Substitutions in a nanobody designed against an anti-sigma factor antagonist

The target is an anti-sigma factor antagonist from the Bacteroidota/Chlorobiota group: MLTIDHISDGVIRLSGRFDAAQADMAMKELENVSDDTTLDFEELAYISSMGLGILIKTHKQLQEKGKVMRIINVNKHIKDVFRFTSLDKIFKIE

The starting nanobody, numbered sequentially along its chain, is: QVQLVESGGGLVQAGGSLRLSCAASGSISSSDPVGWYRQAPGKQRELVAAIFSLGIRVYADSVKGRFTLSRDNAKNTVYLQMNSLKPEDTAVYYCNVGLNRDYWGQGTQVTVSS

Modelled complex:
Amino acid sequence: MLTIDHISDGVIRLSGRFDAAQADMAMKELENVSDDTTLDFEELAYISSMGLGILIKTHKQLQEKGKVMRIINVNKHIKDVFRFTSLDKIFKIE
Amino acid sequence: QVQLVESGGGLVQAGGSLRLSCAASGSISSSDPVGWYRQAPGKQRELVAAIFSLGIRVYADSVKGRFTLSRDNAKNTVYLQMNSLKPEDTAVYYCNVGLNRDYWGQGTQVTVSS
Repeated sequence: MLTIDHISDGVIRLSGRFDAAQADMAMKELENVSDDTTLDFEELAYISSMGLGILIKTHKQLQEKGKVMRIINVNKHIKDVFRFTSLDKIFKIE
Repeated sequence: QVQLVESGGGLVQAGGSLRLSCAASGSISSSDPVGWYRQAPGKQRELVAAIFSLGIRVYADSVKGRFTLSRDNAKNTVYLQMNSLKPEDTAVYYCNVGLNRDYWGQGTQVTVSS
């Protein structure tokens, strides 16, 4: 199950598993971000290929407005996924 | 169990075009990511172009505007149209299906002469 919480101005925490079943909810929660956004992955254990697609969509949406999507607190598994897909060269990851 | 066969590579003069094909031996799910990577001698493999879930296309900055990725689900085939080729595009091109780092085709050589 995936939980998305707006913790503070511009900071959104994703918790649990970002699998394909969560895609519609995640797109709805992220479709209206319009300013610099930090996605906090501290409690995110897993991301599917559908989850990656949603992140790319959000990144492009913000980039079109001259804004930045940052991702922080990424675990080793998800870092390996980003590296394999070369998304580590596209996303701003701390 | 899906096997991938790349084709369409060759020697081409700078400014020319090539169309690469990646044929799969079995059905590729429409939700599976598909993409092209390339590796030049002495360099790491890099993403060239991919179609992710949701149909979102990503291109490496070095090829944006010159390369176009498409897929034909009826033929289980992914294409990479490469225009305005540069010597820097010289590499072996590999296709990949589904974020599976163990599922690569044999590759097809592209050599761009100046």

Every structure and binding effect described here is a computed prediction, and none comes from measurement.

1. In the parent sequence, meaning the best design so far, Arg101 of the binder's CDR3 loop rests against target Phe84. Does the Arg101→Ser mutant still hold onto the target as well as before? Prediction: No, it holds on less well. No reliable bound arrangement emerges, perhaps because serine is too short to cover the phenylalanine ring.

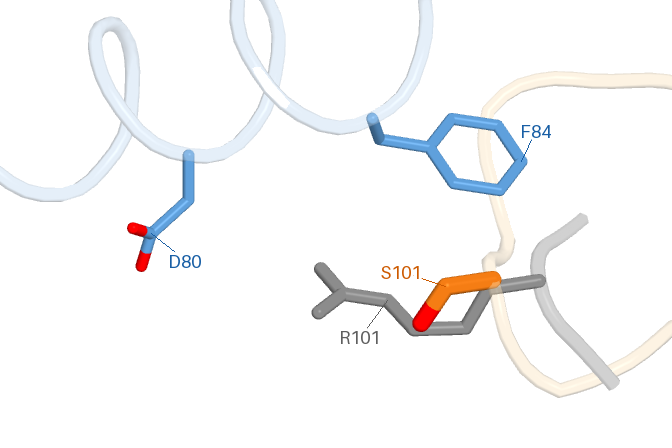
Arg101→Ser beside target Asp80 and Phe84, with the old side chain gray, the new one orange and target residues blue. Dashes in these pictures mark polar contacts in a single prediction; some don't hold up in repeat predictions, and the text doesn't count them.

2. Next door, binder Asn100 only grazes target Phe84. What happens to binding if we go with Asn100→Met? Prediction: Binding gets weaker. The mutant cannot be placed on the target with confidence. So faint an original contact hardly explains this, though asparagine may help shape the loop.

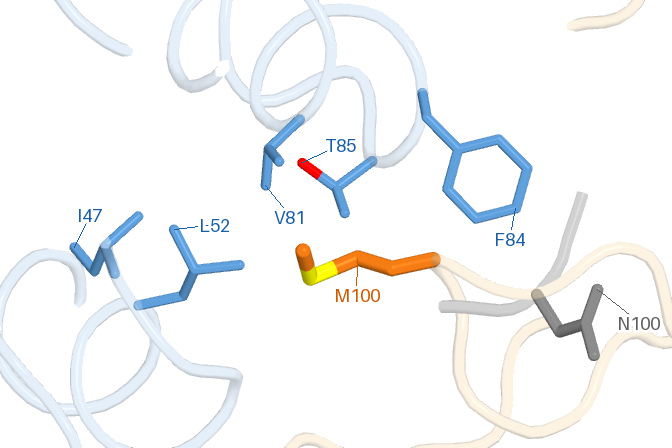
Asn100→Met laid onto the parent's pose, near target Val81, Phe84 and Thr85.

3. In the binder's CDR2, Phe52 sits against target Leu52, Ile56, Thr85 and Leu87, while Leu54 meets target Met27, Met50, Gly53 and Ile54. What are Phe52→Leu and Leu54→Trp together likely to do to binding? Prediction: Likely diminish it. The binding mode becomes uncertain. Shrinking one hydrophobic side chain or enlarging the other could spoil the fit, and this mutant cannot separate the two.

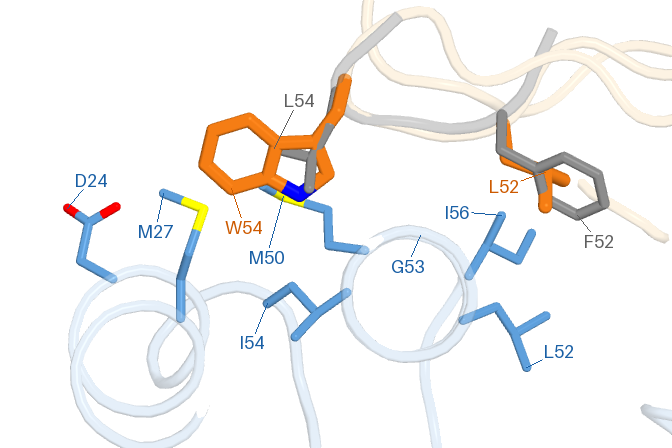
Phe52→Leu and Leu54→Trp with target Met27, Met50, Leu52, Ile54 and Ile56.

4. Binder Phe52 fills a largely nonpolar patch around target Leu52, Ile56 and Leu87. How would Phe52→Asn alone change the interaction with the target? Prediction: It would weaken it. Again no dependable complex appears. A small polar amide is probably a poor replacement for an aromatic ring among these greasy side chains.

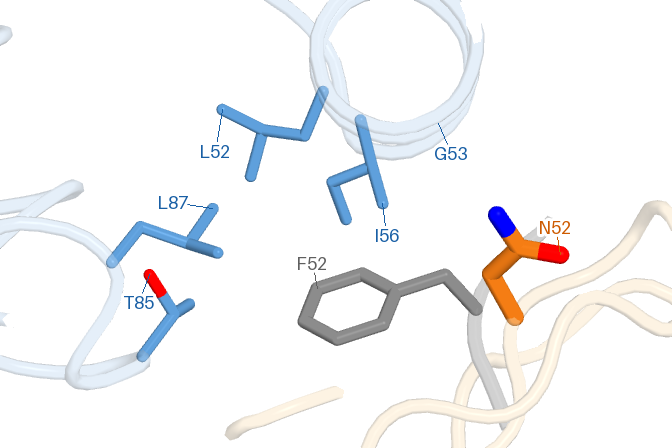
Phe52→Asn laid onto the parent's pose, with target Leu52, Ile56, Thr85 and Leu87.

5. Also in CDR2, binder Ser53 hydrogen-bonds to target Ser49 and touches Met50, while binder Arg57 brushes target Lys60. Would Ser53→Gly with Arg57→Ile be a gain or a loss for binding? Prediction: A gain, and both substitutions enter the parent sequence. The new glycine hydrogen-bonds to target Ser49 through its backbone, including a backbone-to-backbone link. The isoleucine still only brushes Lys60, and binder Leu99 leaves Ser49. Glycine may allow a closer approach, and removing arginine may ease repulsion from the lysine, but neither can take the credit alone.

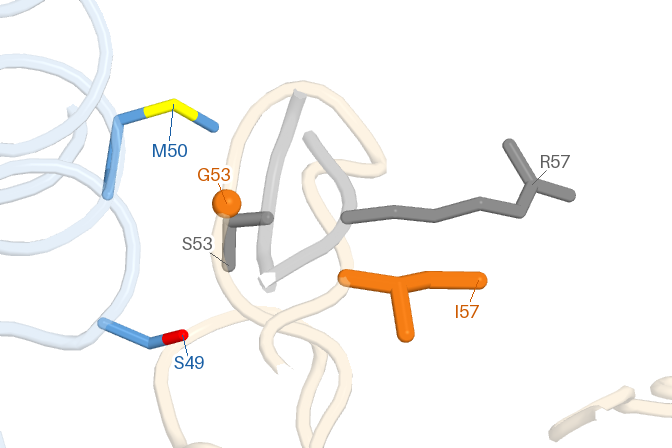
Ser53→Gly and Arg57→Ile, with target Ser49 and Met50.

6. The binder's Ile56, in CDR2, lies against the target's helical Gly53, Ile56 and Lys57. Does the Ile56→Gly mutant keep as good a hold? Prediction: No, it holds on less well. Glycine keeps just a trace of contact with target Ile56, and binder Leu54 loses target Met27. The missing hydrophobic surface seems to outweigh a backbone hydrogen bond from binder Ser31 to target Ser49.

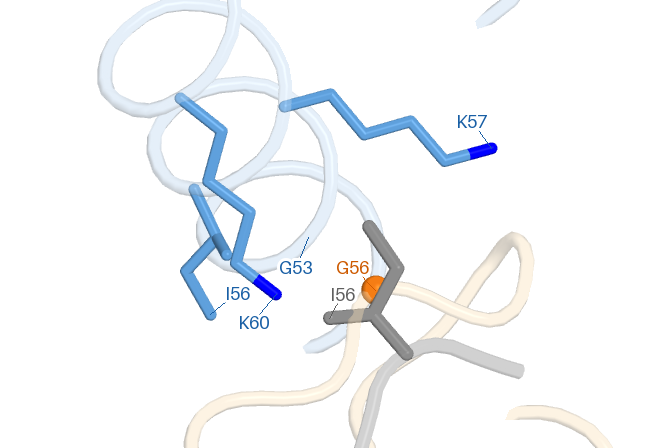
Ile56→Gly with target Gly53, Ile56, Lys57 and Lys60.

7. Binder Ser31, in CDR1, can form a backbone-to-backbone hydrogen bond with target Ser49. What happens to binding with Ser31→Ile? Prediction: Nothing really; it's roughly unchanged, so the parent sequence stays. Isoleucine makes no lasting contact with the target, which suggests that this hydrogen bond contributes little.

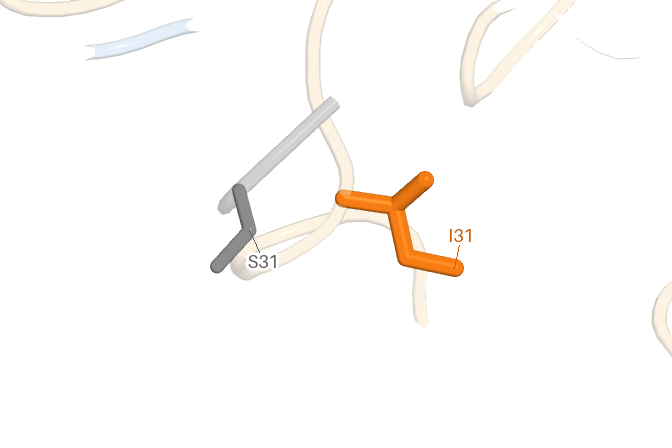
Ser31→Ile with the parent binder laid onto the new pose and no target residue close enough to draw.

8. Binder Arg101 now lies against target Asp80 as well as Phe84. What's Arg101→Lys likely to do to binding? Prediction: Likely nothing, and arginine is kept. Lysine gives up Asp80 but stays on Phe84. Unlike serine, it has a long aliphatic stem, which may be enough to cover the ring.

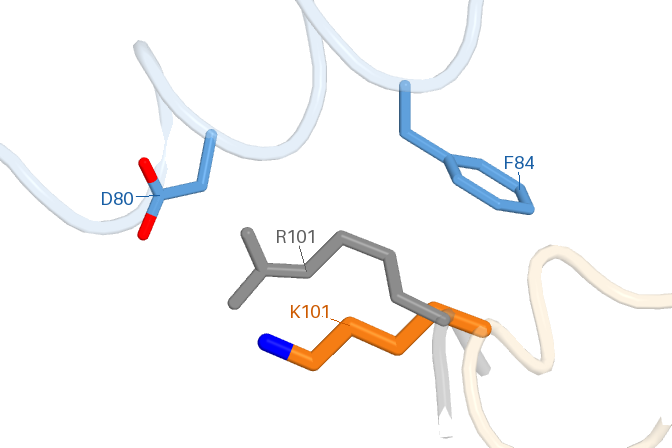
Arg101→Lys with target Asp80 and Phe84.

9. At the end of CDR2, binder Val58 makes glancing contact with target Ile56 and Ile90. How would Val58→Thr change the interaction? Prediction: It would strengthen it, and Thr58 joins the parent sequence. Threonine settles more fully against target Ile90. It keeps valine's branched shape while adding a hydroxyl that may suit a partly exposed site, although no new hydrogen bond to the target accounts for the gain.

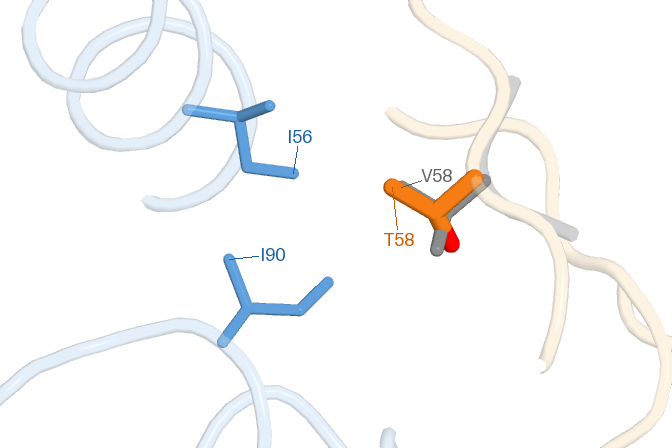
Val58→Thr with target Ile56 and Ile90.

10. Binder Leu54 nestles among target Met27, Met50 and Ile54. Would Leu54→Ser be a gain or a loss? Prediction: A large loss. Serine touches only target Gly53, and the binder's own Gly53 loses its backbone-to-backbone bond with target Ser49. Leucine probably both fills this hydrophobic cluster and holds the loop where it can hydrogen-bond.

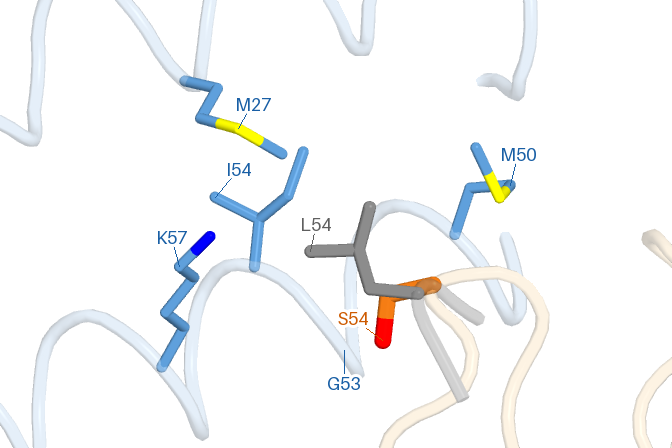
Leu54→Ser with target Met27, Met50, Gly53 and Ile54.

11. Binder Ile56 contacts target Gly53, Ile56 and Lys57, and Leu99 in CDR3 contacts target Phe84 and Thr85. With Ile56→Leu and Leu99→Ile, does the mutant hold on as well as before? Prediction: No, less well. The new Leu56 keeps the same partners, while Ile99 shifts to target Ser49, Leu52 and Val81. Leaving Phe84 and Thr85 could be costly, but either substitution might be responsible.

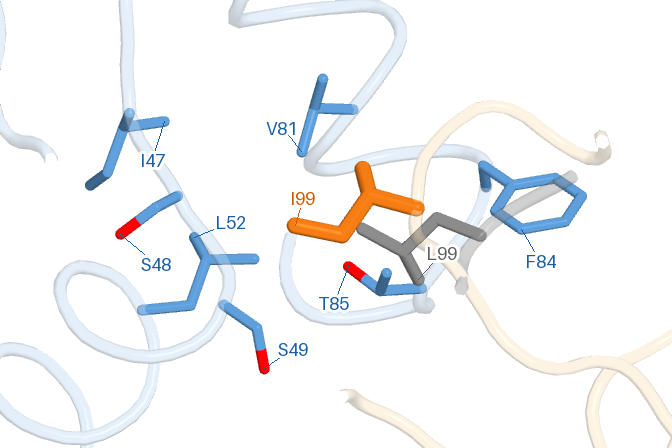
Leu99→Ile with target Ser49, Leu52, Val81, Phe84 and Thr85.

12. The parent's Ile56 spans target Gly53, Ile56 and Lys57. What happens if we go with Ile56→Leu by itself? Prediction: Binding gets weaker. Here leucine reaches only target Ile56. Since glycine also falls short, the site seems to favor isoleucine's particular shape, branched close to the backbone. This substitution could explain the previous result without any harm from Leu99→Ile.

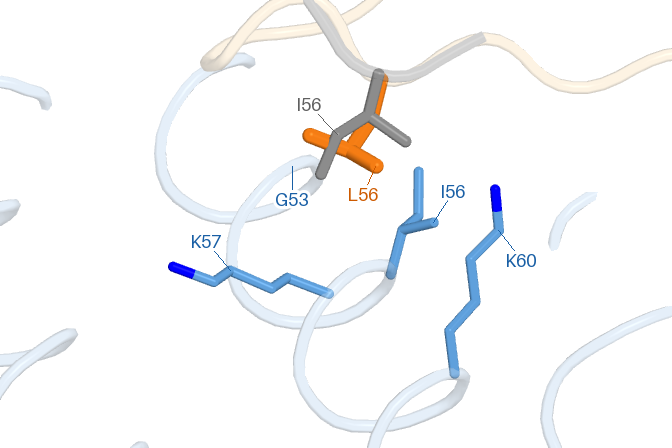
Ile56→Leu with target Gly53, Ile56, Lys57 and Lys60.

13. Binder Asn96, at the base of CDR3, leans on target Phe84. What's Asn96→Phe likely to do to binding? Prediction: Likely diminish it. The new ring still meets Phe84, but binder Leu99 loses both Phe84 and Thr85. The added bulk appears to displace a useful neighbor.

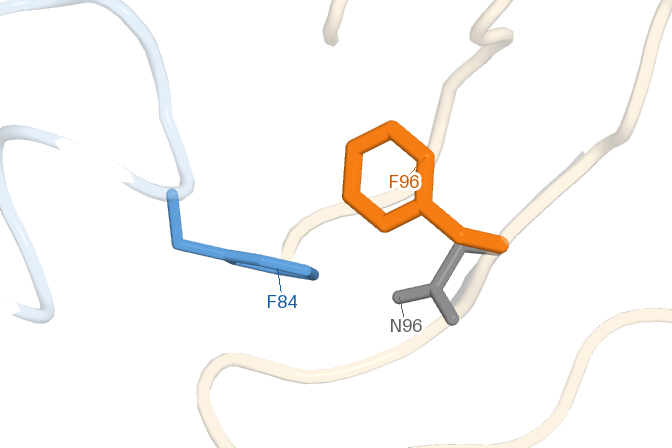
Asn96→Phe with target Phe84.

14. Binder Ile57 only skims target Lys60. How would Ile57→Trp change the interaction? Prediction: It would weaken it greatly. The tryptophan's backbone hydrogen-bonds to target Lys60, while binder Ile56 loses target Lys57. A bulky ring may distort CDR2, though these contact changes do not fully explain so large a drop.

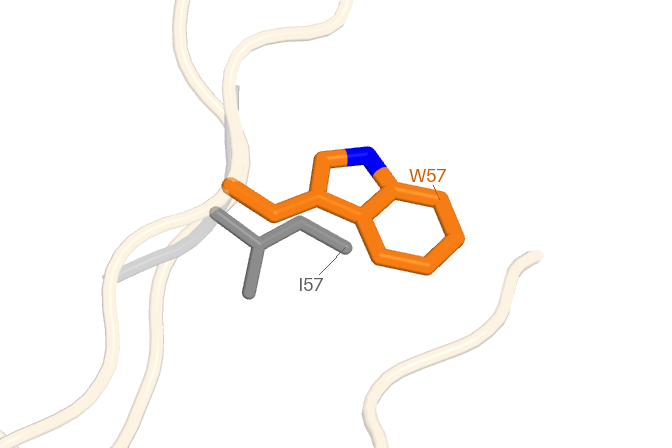
Ile57→Trp, with no target residue close enough to draw.

15. Binder Phe52 covers target Leu52, Ile56, Thr85 and Leu87, and binder Ile57 has its faint contact with target Lys60. Would Phe52→Ile with Ile57→Phe be a gain or a loss? Prediction: A loss. The new Ile52 reaches only target Ile56, and Phe57 finds no steady partner. Binder Leu54 gains target Gly53, but binder Ile56 loses target Lys57 and binder Asn96 loses target Phe84. An underfilled patch at 52 and an awkward ring at 57 are both plausible causes.

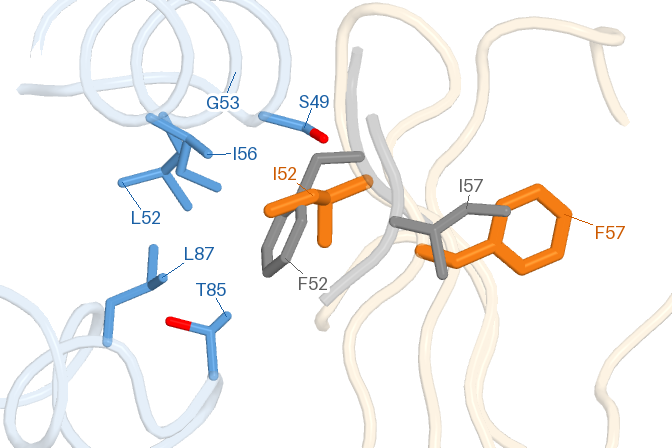
Phe52→Ile and Ile57→Phe, with target Leu52, Ile56, Thr85 and Leu87.

16. Binder Asn96 and Leu99 both touch target Phe84, and Leu99 also touches Thr85. Does a mutant with Asn96→His and Leu99→Phe hold on as well as its parent? Prediction: No, it holds on less well. Histidine stays on Phe84, but Phe99 leaves it to lie against target Ser49, Leu52, Val81 and Thr85. Binder Pro33 loses target Ser49 as binder Ser31 gains a backbone bond to it. Either ring may crowd this region.

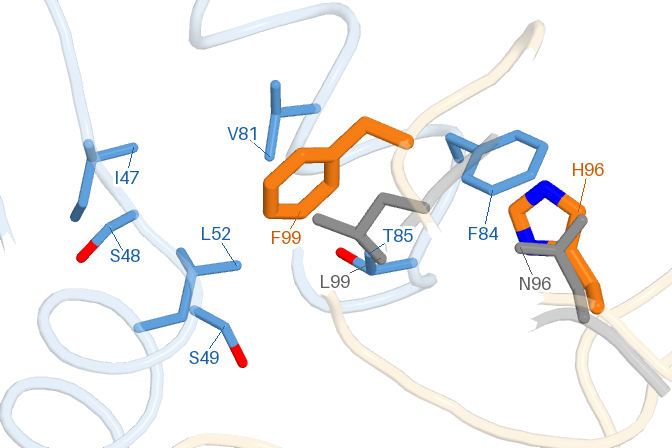
Asn96→His and Leu99→Phe, with target Ser49, Leu52, Val81, Phe84 and Thr85.

17. Binder Arg101 rests on target Phe84. What happens to binding with the uncharged replacement Arg101→Met? Prediction: Nothing really; it's roughly unchanged, and arginine stays. Methionine lies against target Asp80 and Phe84, while binder Leu99 slips off target Thr85. Taken with serine and lysine, this suggests that length matters more here than charge.

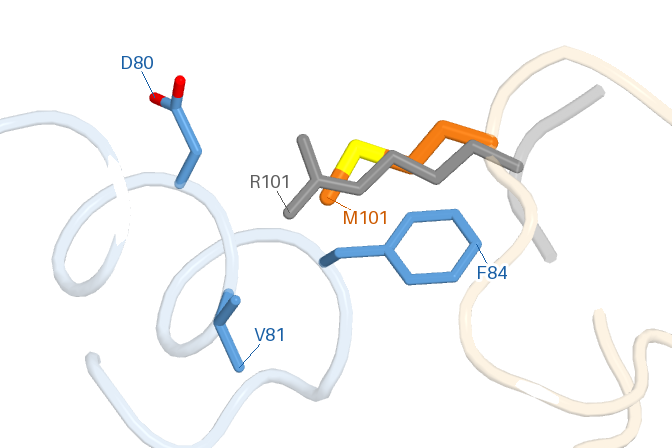
Arg101→Met with target Asp80, Val81 and Phe84.

18. Binder Leu54 reaches target Met27, Met50 and Ile54. What's Leu54→Ile likely to do to binding? Prediction: Likely diminish it. Isoleucine keeps target Met50 and Ile54 and adds Gly53 and Lys57, but misses Met27, and binder Ile56 loses target Lys57. Its hydrophobicity may be why it suffers less than serine, yet leucine's shape apparently fits better.

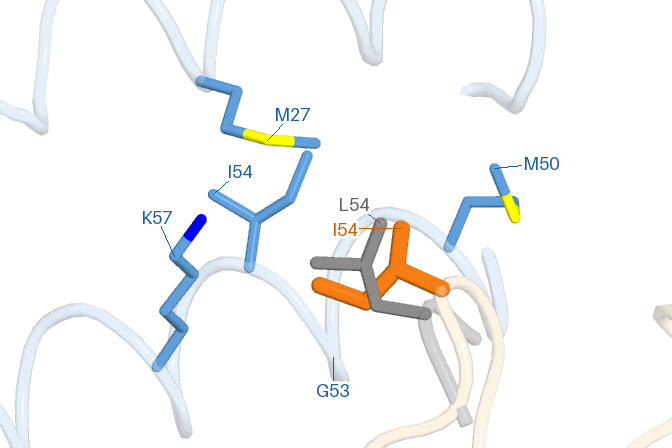
Leu54→Ile with target Met27, Met50, Gly53, Ile54 and Lys57.

19. Binder Pro33, in CDR1, sits against target Ser49. How would Pro33→Phe change the interaction? Prediction: It would strengthen it greatly, and the substitution is kept. Phe33 hydrogen-bonds to target Ser49 through its backbone and rests on target Thr85, which binder Leu99 gives up. Binder Arg101 also forms a salt bridge with target Asp80. Replacing proline frees a backbone NH and supplies a broad ring, and both may help.

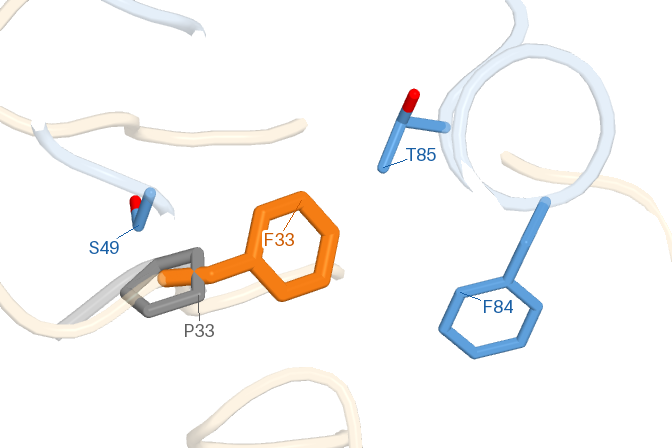
Pro33→Phe with target Ser49, Phe84 and Thr85.

The best design overall carries Pro33→Phe, Ser53→Gly, Arg57→Ile and Val58→Thr. It is predicted to bind far better than the starting nanobody, with a confidently modelled interface. Its sequence is: QVQLVESGGGLVQAGGSLRLSCAASGSISSSDFVGWYRQAPGKQRELVAAIFGLGIITYADSVKGRFTLSRDNAKNTVYLQMNSLKPEDTAVYYCNVGLNRDYWGQGTQVTVSS

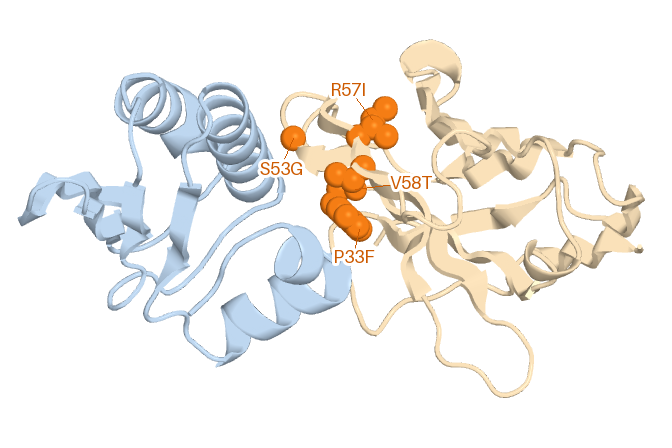
The whole final complex, with the target pale blue, the binder pale orange and side chains that differ from the start as orange spheres.

So what does this target want? The predictions favor closely fitted hydrophobic side chains from CDR2 against its helices: an aromatic Phe52 over target Leu52, Ile56, Thr85 and Leu87, Leu54 reaching target Met27, Met50 and Ile54, and Ile56 along target Gly53, Ile56 and Lys57. They favor backbone hydrogen bonds to target Ser49 from binder Phe33 and Gly53, although glycine is only tested together with Ile57, and a small, polar, branched residue at binder position 58.

Target Phe84 is the other focus, surrounded by binder Asn96, Leu99 and Arg101 and by framework Tyr37 and Trp104, with Tyr37 also hydrogen-bonding to its backbone. A long side chain is favored at binder position 101, where arginine can also pair with target Asp80.

The predictions argue against small side chains at binder positions 52, 54, 56 and 101, against exchanging leucine and isoleucine at 54 or 56, against bulky rings at 57 or 96, and against methionine at 100.